# Side-chain replacements in a minibinder for the PFE0570w MATH domain

The target is the MATH domain of the MATH and LRR domain-containing protein PFE0570w from Plasmodium falciparum.

Target sequence: NGKIELYIPNFWRSIKSVNEIKSLTGNYYDFYYKVLVHPRGNSNDDNYMSAYLEVIKQDFYPSEWVFPNVHFQLTVHNFKNRKNSISSASCWSFTNNSLSRGWQKMISHSKINKVSGFLDESGGLLIKGKV

Starting binder sequence: MSRKLEKEAKKLRKNIKKEAKAAVKEVKKNKGMTEKQVKKKFKDIFGKYMKKLPVFPDPDDYVMVFSQLRKVLEPELNKAKAIARKRNQ

The predicted pose of the binder on its target:
């Protein structure tokens, strides 16, 4: 239905050994995708988690395909107040040569804590994707 | 989606179905066609019809019509694959 979630339990512990984390595959009609995050950031941005929407190519797609002008939104959930959630939205044409699009600076590490509300009681972080 | 675009999408669904059925007949006649070759043939048909899509003001309509074309094509693809698979046992 065009919505997927990625929950990262015990965020700060869970990310120590991984460079990227992906959701399960979601879909909107035959447009298949994942939420992809780099929890420690891209190579030169240690202060942020980056987040992207990544198209997951299906076997039935023709050799040359395009999904033009797909509107999508990524939201880092705030467990204390949903209105404080951090959302970013974009419009992008996905092709076999352009499989992902998103934000290098999705959320500052300084906000990834319980006090700010971006971690739950267990220290988990929730990011949502919507197409 | 506008009524004009709905009518155009309906024509594309009708035409891709006709071409898919003709492809099944071709697979029946060409006894050397493998399951992989059948898949490629149907992907080429799908790609041809994706190139025929009009510009949709709402990109959600593009994705919906993409799925509609695939759903029309899929039963014929499955028939053609079954024919090729039985030959290769």
């Amino acid at each position: 239905n065009g919505k997927i979630e990625l929950y990262i339990p015990n965020f700060w512990r869970s990310i120590k050994s991984v460079n990227e984390i992906k959701s399960l595959t979601g879909n909107y009609y035959d447009f298949y995708y994942k939420v992809l995050v780099h929890p420690r950031g891209n190579s030169n941005d240690d202060n942020y988690m980056s987040a992207y929407l990544e198209v997951i190519k299906q076997d039935f797609y023709p050799s040359e395909w395009v999904f033009p002008n797909v509107h999508f939104q990524l939201t880092v959930h705030n467990f204390k107040n949903r209105k404080n959630s951090i959302s970013s939205a974009s419009c992008w044409s996905f092709t076999n040569n352009s499989l992902s699009r998103g934000w290098q600076k999705m959320i500052s590490h300084s906000k990834i804590n319980k006090v700010s509300g971006f971690l739950d009681e267990s220290g988990g972080l929730l990011i949502k994707g919507k197409v | 989606m506008s009524r004009k675009l709905e009518k155009e999408a309906k024509k594309l669904r009708k035409n891709i179905k006709k071409e898919a059925k003709a492809a099944v007949k071709e697979v029946k006649k060409n006894k050397g066609m493998t399951e992989k070759q059948v898949k490629k043939k149907f992907k080429d048909i799908f790609g041809k019809y994706m190139k025929k899509l009009p510009v949709f003001p709402d990109p959600d309509d593009y994705v919906m019509v993409f799925s509609q074309l695939r759903k029309v094509l899929e039963p014929e693809l499955n028939k053609a694959k079954a024919i090729a698979r039985k030959r290769n046992q």

However plausible they look, the structures and binding effects described here are computed predictions, not measurements.

## The contacts around target residues 59 to 68

Step 1. Could the binder replacements K43L and F66W weaken the interaction with the target?

Result: Yes, they are predicted to weaken it greatly. Binder K43 hydrogen-bonds to the backbone of target D59 and Y61, which a leucine side chain cannot do; L43 only rests against target F60. The larger W66 keeps its predecessor's partners and adds target F60. The lost hydrogen bonds may be the cost, but neither replacement is tested alone.

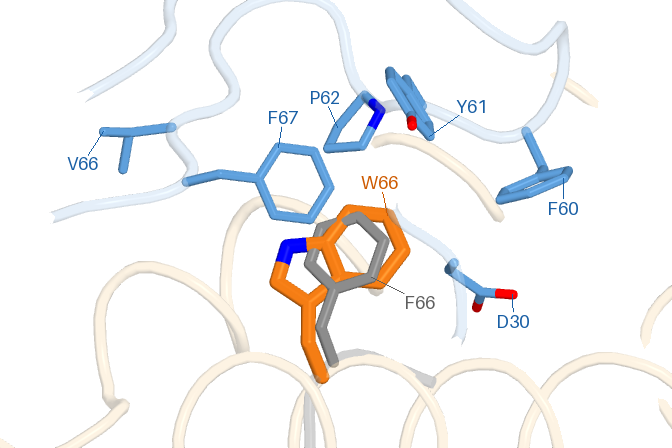
F66W beside target D30, F60, Y61, P62 and F67, with the old side chain gray, the new one orange and target residues blue. The close-ups each come from a single predicted structure, whose polar contacts are dashed; only those that persist from model to model count as bonds in the text.

Step 2. Is the K39R, Y62L and F66K variant a gain or a loss for binding?

Result: Seemingly a large loss, with no reliably modelled binding position. In the starting binder, K39 pairs with target D59, while Y62 and F66 both lie against target F67. Removing two aromatic rings and bringing a charge to that nonpolar patch probably hurts.

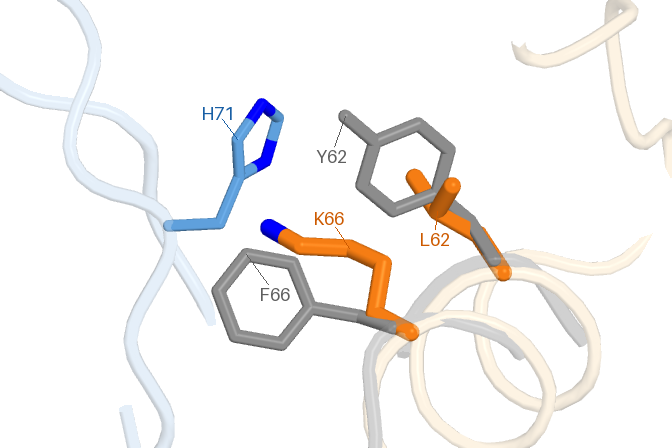
F66K and Y62L with target H71, the old binder overlaid on the new pose.

Step 3. Does the F46W variant gain or lose affinity for the target?

Result: It is predicted to lose much of its affinity. Binder F46 sits against target F60 and P62, whereas the variant's placement is uncertain. Tryptophan is also aromatic, so its extra bulk is the likely problem.

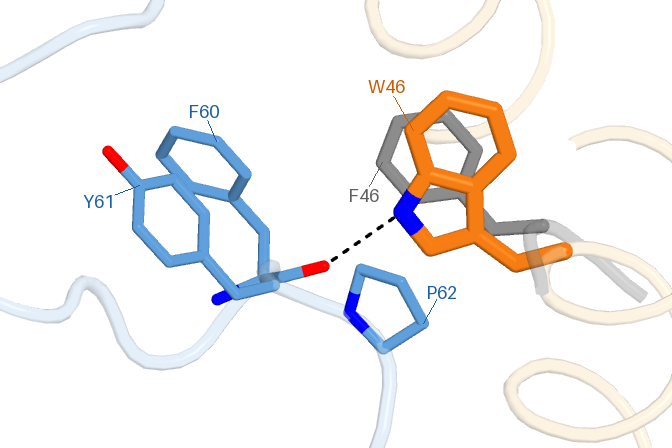
F46W beside target F60, Y61 and P62.

Step 4. How do K43M, M64I and F66M look for binding?

Result: Very poor; predicted binding deteriorates sharply, and no dependable complex emerges. Methionine lacks the amino group that binder K43 offers the target backbone. Reshaping the contacts of binder position 64 with target Y29, and position 66 with target F67, may also contribute.

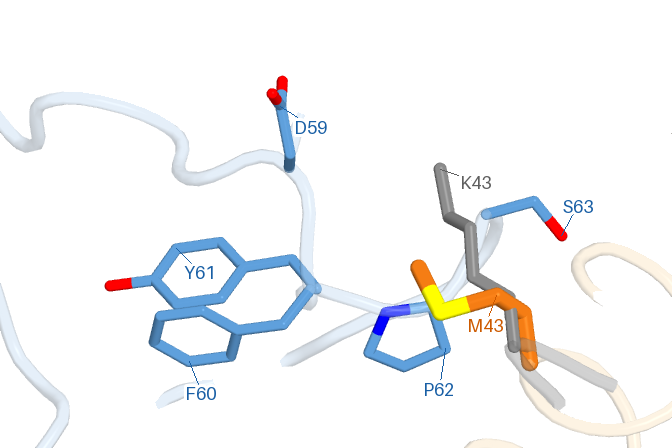
K43M beside target residues D59 through S63.

## The contacts around target Y28, Y29 and D30

Step 5. Could D60E weaken the interaction with the target?

Result: Unlikely; predicted binding stays similar. Both acids touch and hydrogen-bond to target Y28, so the extra length seems to add little. The starting binder remains the best design so far.

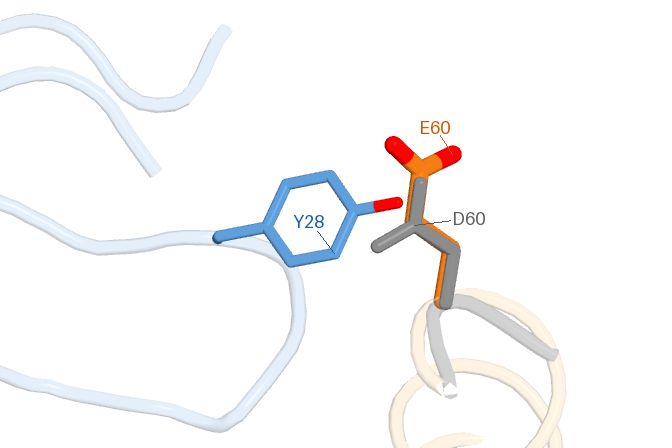
D60E beside target Y28.

Step 6. Is D60E together with S67T a gain or a loss?

Result: Seemingly neither; the prediction is a wash, and the pair is not kept. Binder T67 touches target Y29 and D30 as serine does, but hydrogen-bonds to the backbone of D30 instead of its side chain. Binder E60 stays against target Y28 without the hydrogen bond.

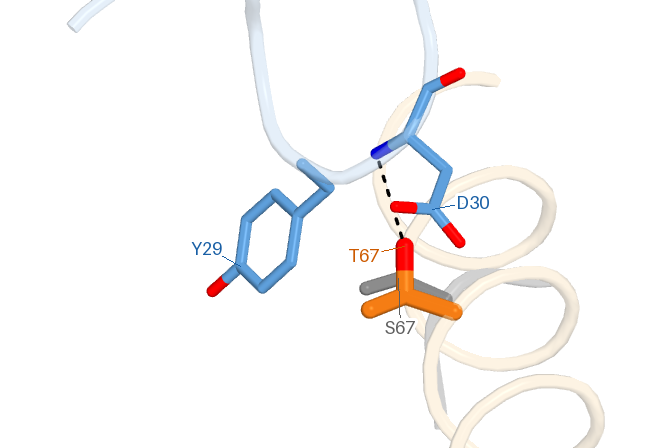
S67T beside target Y29 and D30.

Step 7. Does the M64K variant gain or lose affinity?

Result: It gains a little predicted affinity and becomes the best design so far. Lysine, like methionine, lays a long side chain against target Y29. The contacts do not explain the small improvement.

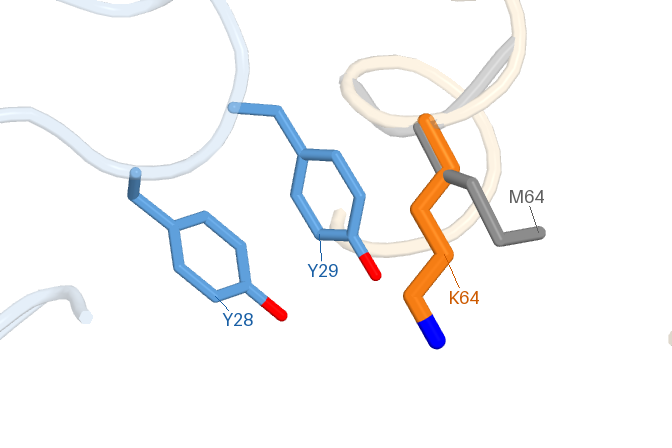
M64K beside target Y28 and Y29.

Step 8. How do V63M, F66D and S67M look for binding?

Result: Poor; modelled binding falls far below the best design so far, without a trustworthy placement. Binder F66 contacts target D30, Y61, P62 and F67. Aspartate removes that ring and may repel D30, while methionine at binder position 67 gives up serine's hydrogen bond to the same acid.

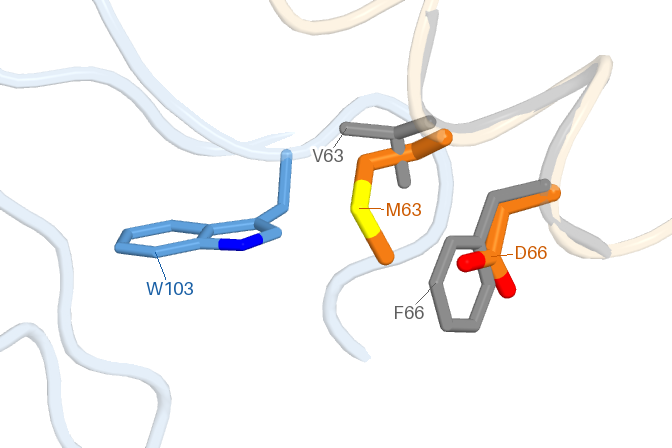
F66D and V63M with target W103, the old binder overlaid on the new pose.

Step 9. Could S67Y weaken the interaction?

Result: Yes, it is expected to weaken it severely, and the binding position becomes uncertain. The small binder S67 fits against target Y29 and D30, where there may be no room for a rigid tyrosine ring.

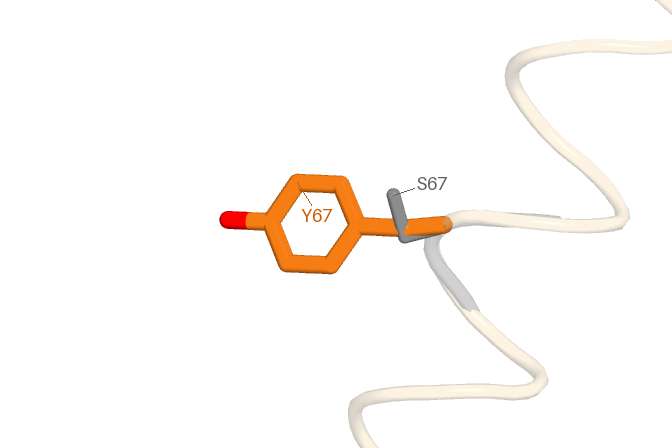
S67Y, with the old binder overlaid on the new pose.

Step 10. Would you call V63M with S67T a gain or a loss?

Result: A predicted gain, and both replacements carry forward. Binder V63 touches target Y28 and F67; the longer M63 also reaches Y29, F31 and V70, apparently filling a largely aromatic patch. Binder T67 hydrogen-bonds to both the backbone and side chain of target D30. The neutral showing of S67T in step 6 points toward M63, though neither replacement is isolated.

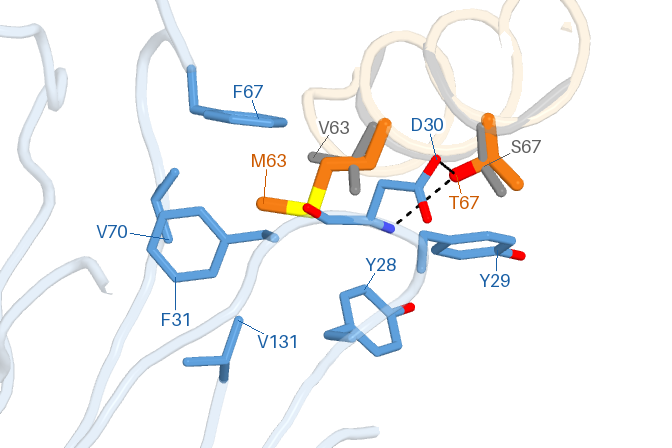
V63M and S67T among target Y28, Y29, D30, F31, F67 and V70.

## Both binder helices along the target loops

Step 11. Does the V38A, F46L and D60E variant gain or lose affinity?

Result: It gains slightly in predicted affinity, and all three replacements are kept. Binder L46 preserves the contacts with target F60 and P62, binder E60 adds target Y29 to its contact with Y28, and position 38 has no lasting target partner before or after. Binder M50 now meets target W65, V66 and F67, while binder F66 leaves target Y61 and P62. The benefit may come from this repacking.

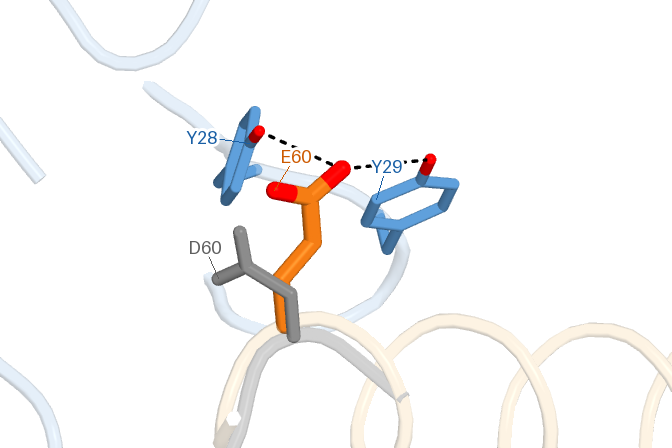
D60E beside target Y28 and Y29.

Step 12. How do K64F and T67M look for binding?

Result: Unremarkable, with predicted binding about unchanged, so neither is kept. Binder F64 takes over the contact with target Y29. Binder M67 still touches target Y29 and D30 but loses threonine's hydrogen bonds, suggesting that these are dispensable here or that F64 compensates.

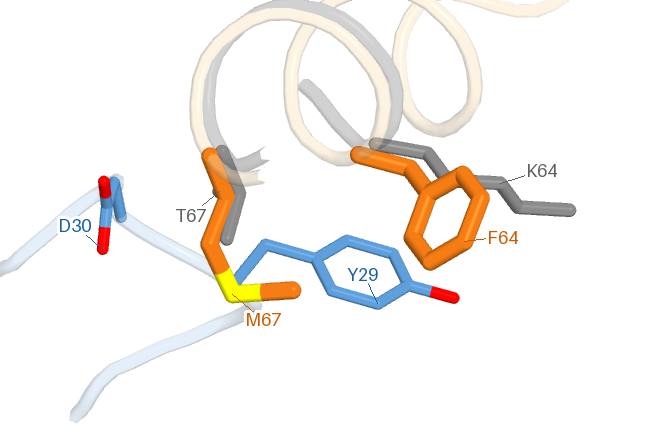
T67M and K64F beside target Y29 and D30.

Step 13. Could K43G and F66M weaken the interaction?

Result: Yes, predicted binding is weaker. Glycine loses lysine's hydrogen bonds to the backbone of target D59 and Y61 and only grazes target P62. The salt bridge from binder K39 to target D59 also disappears. Binder M66 keeps target D30 and F67 as partners, so glycine seems the likelier cause.

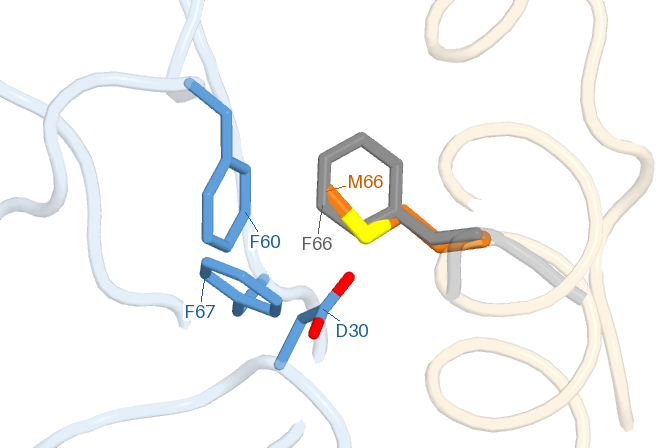
F66M beside target D30, F60 and F67.

Step 14. Is L46I a gain or a loss for binding?

Result: Seemingly neither; computed binding is similar, and leucine stays. Isoleucine branches closer to the backbone and retains target P62 but not F60. Binder M50 also picks up target P62, perhaps offsetting the loss.

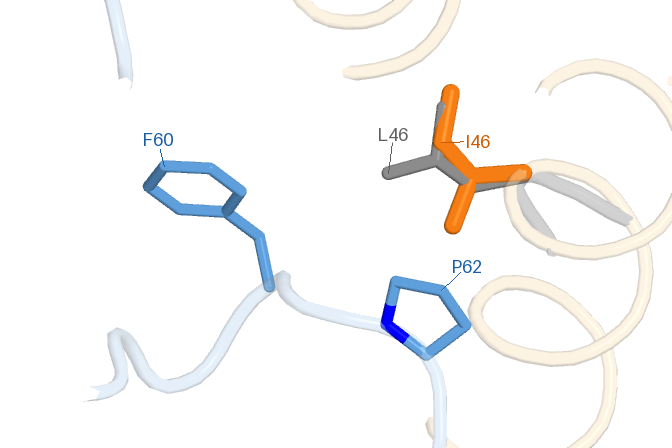
L46I beside target F60 and P62.

Step 15. Does the K64M and R87Q variant gain or lose affinity?

Result: Neither; expected affinity is about the same, and the pair is set aside. Binder position 64 touches target Y29 either way, and position 87 has no persistent target contact. Binder K43 loses its backbone hydrogen bonds but gains packing against target Y61. Lysine's earlier edge at position 64 thus looks marginal.

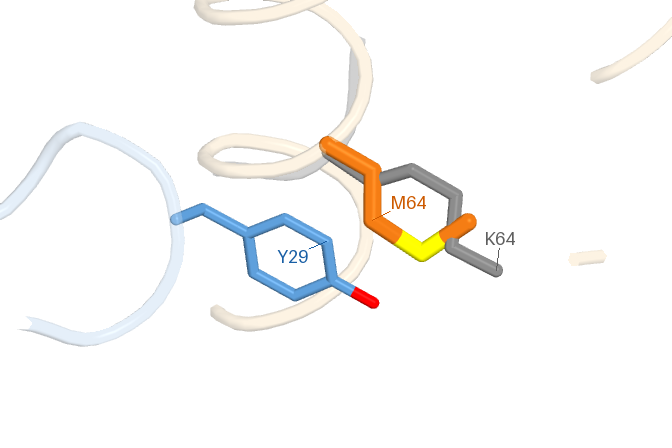
K64M beside target Y29.

Step 16. How do K39A and K64L look for binding?

Result: Unremarkable; modelled binding hardly moves, and neither is kept. Binder L64 maintains the contact with target Y29. Alanine removes the salt bridge to target D59, and binder K43 again loses its hydrogen bonds. Renewed packing of binder F66 against target Y61 and P62 may compensate.

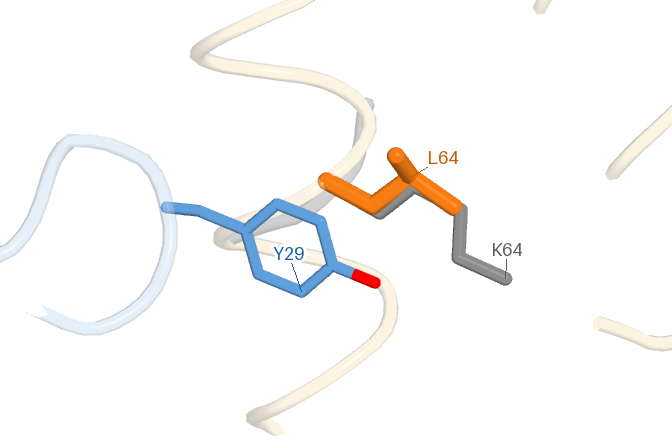
K64L beside target Y29.

## The whole interface

The best design overall comes from step 11. It carries V38A, F46L, D60E, V63M, M64K and S67T, and its predicted binding is far better than the starting binder's, with a confidently modelled interface.

Final binder sequence: MSRKLEKEAKKLRKNIKKEAKAAVKEVKKNKGMTEKQAKKKFKDILGKYMKKLPVFPDPEDYMKVFTQLRKVLEPELNKAKAIARKRNQ

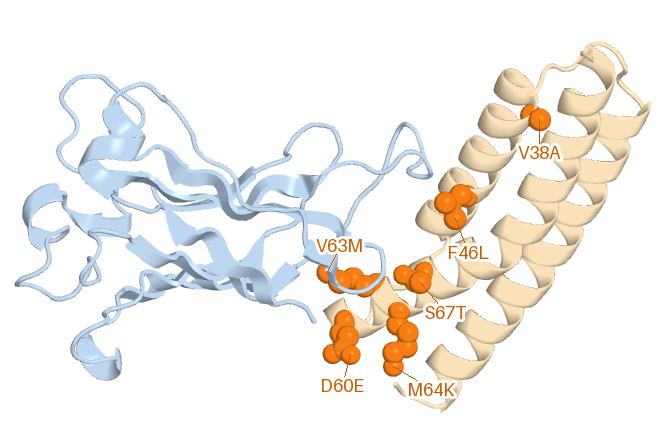
The final complex, with the target pale blue, the binder pale orange and side chains that differ from the start as orange spheres.

What does this target want from a binder?

The predictions favor nonpolar side chains sized to its aromatic surface. These include methionine at binder position 63, reaching target Y28, Y29, F31, F67 and V70, and leucine or isoleucine at 46, against target P62. Binder M50, Y62 and F66 complete the packing around target F67. Keeping binder K43, Y62 and F66 looks prudent: every variant replacing one fares worse, although always alongside other replacements.

Around this core, the favored design places binder T67 and R70 at target D30, and an acid at binder position 60 beside target Y28. Binder position 64 accepts lysine, methionine, leucine or phenylalanine, and the salt bridge from binder K39 appears optional. The predictions argue against tryptophan at binder position 46 and tyrosine at 67 and, less directly, against a charge at 66 or glycine at 43.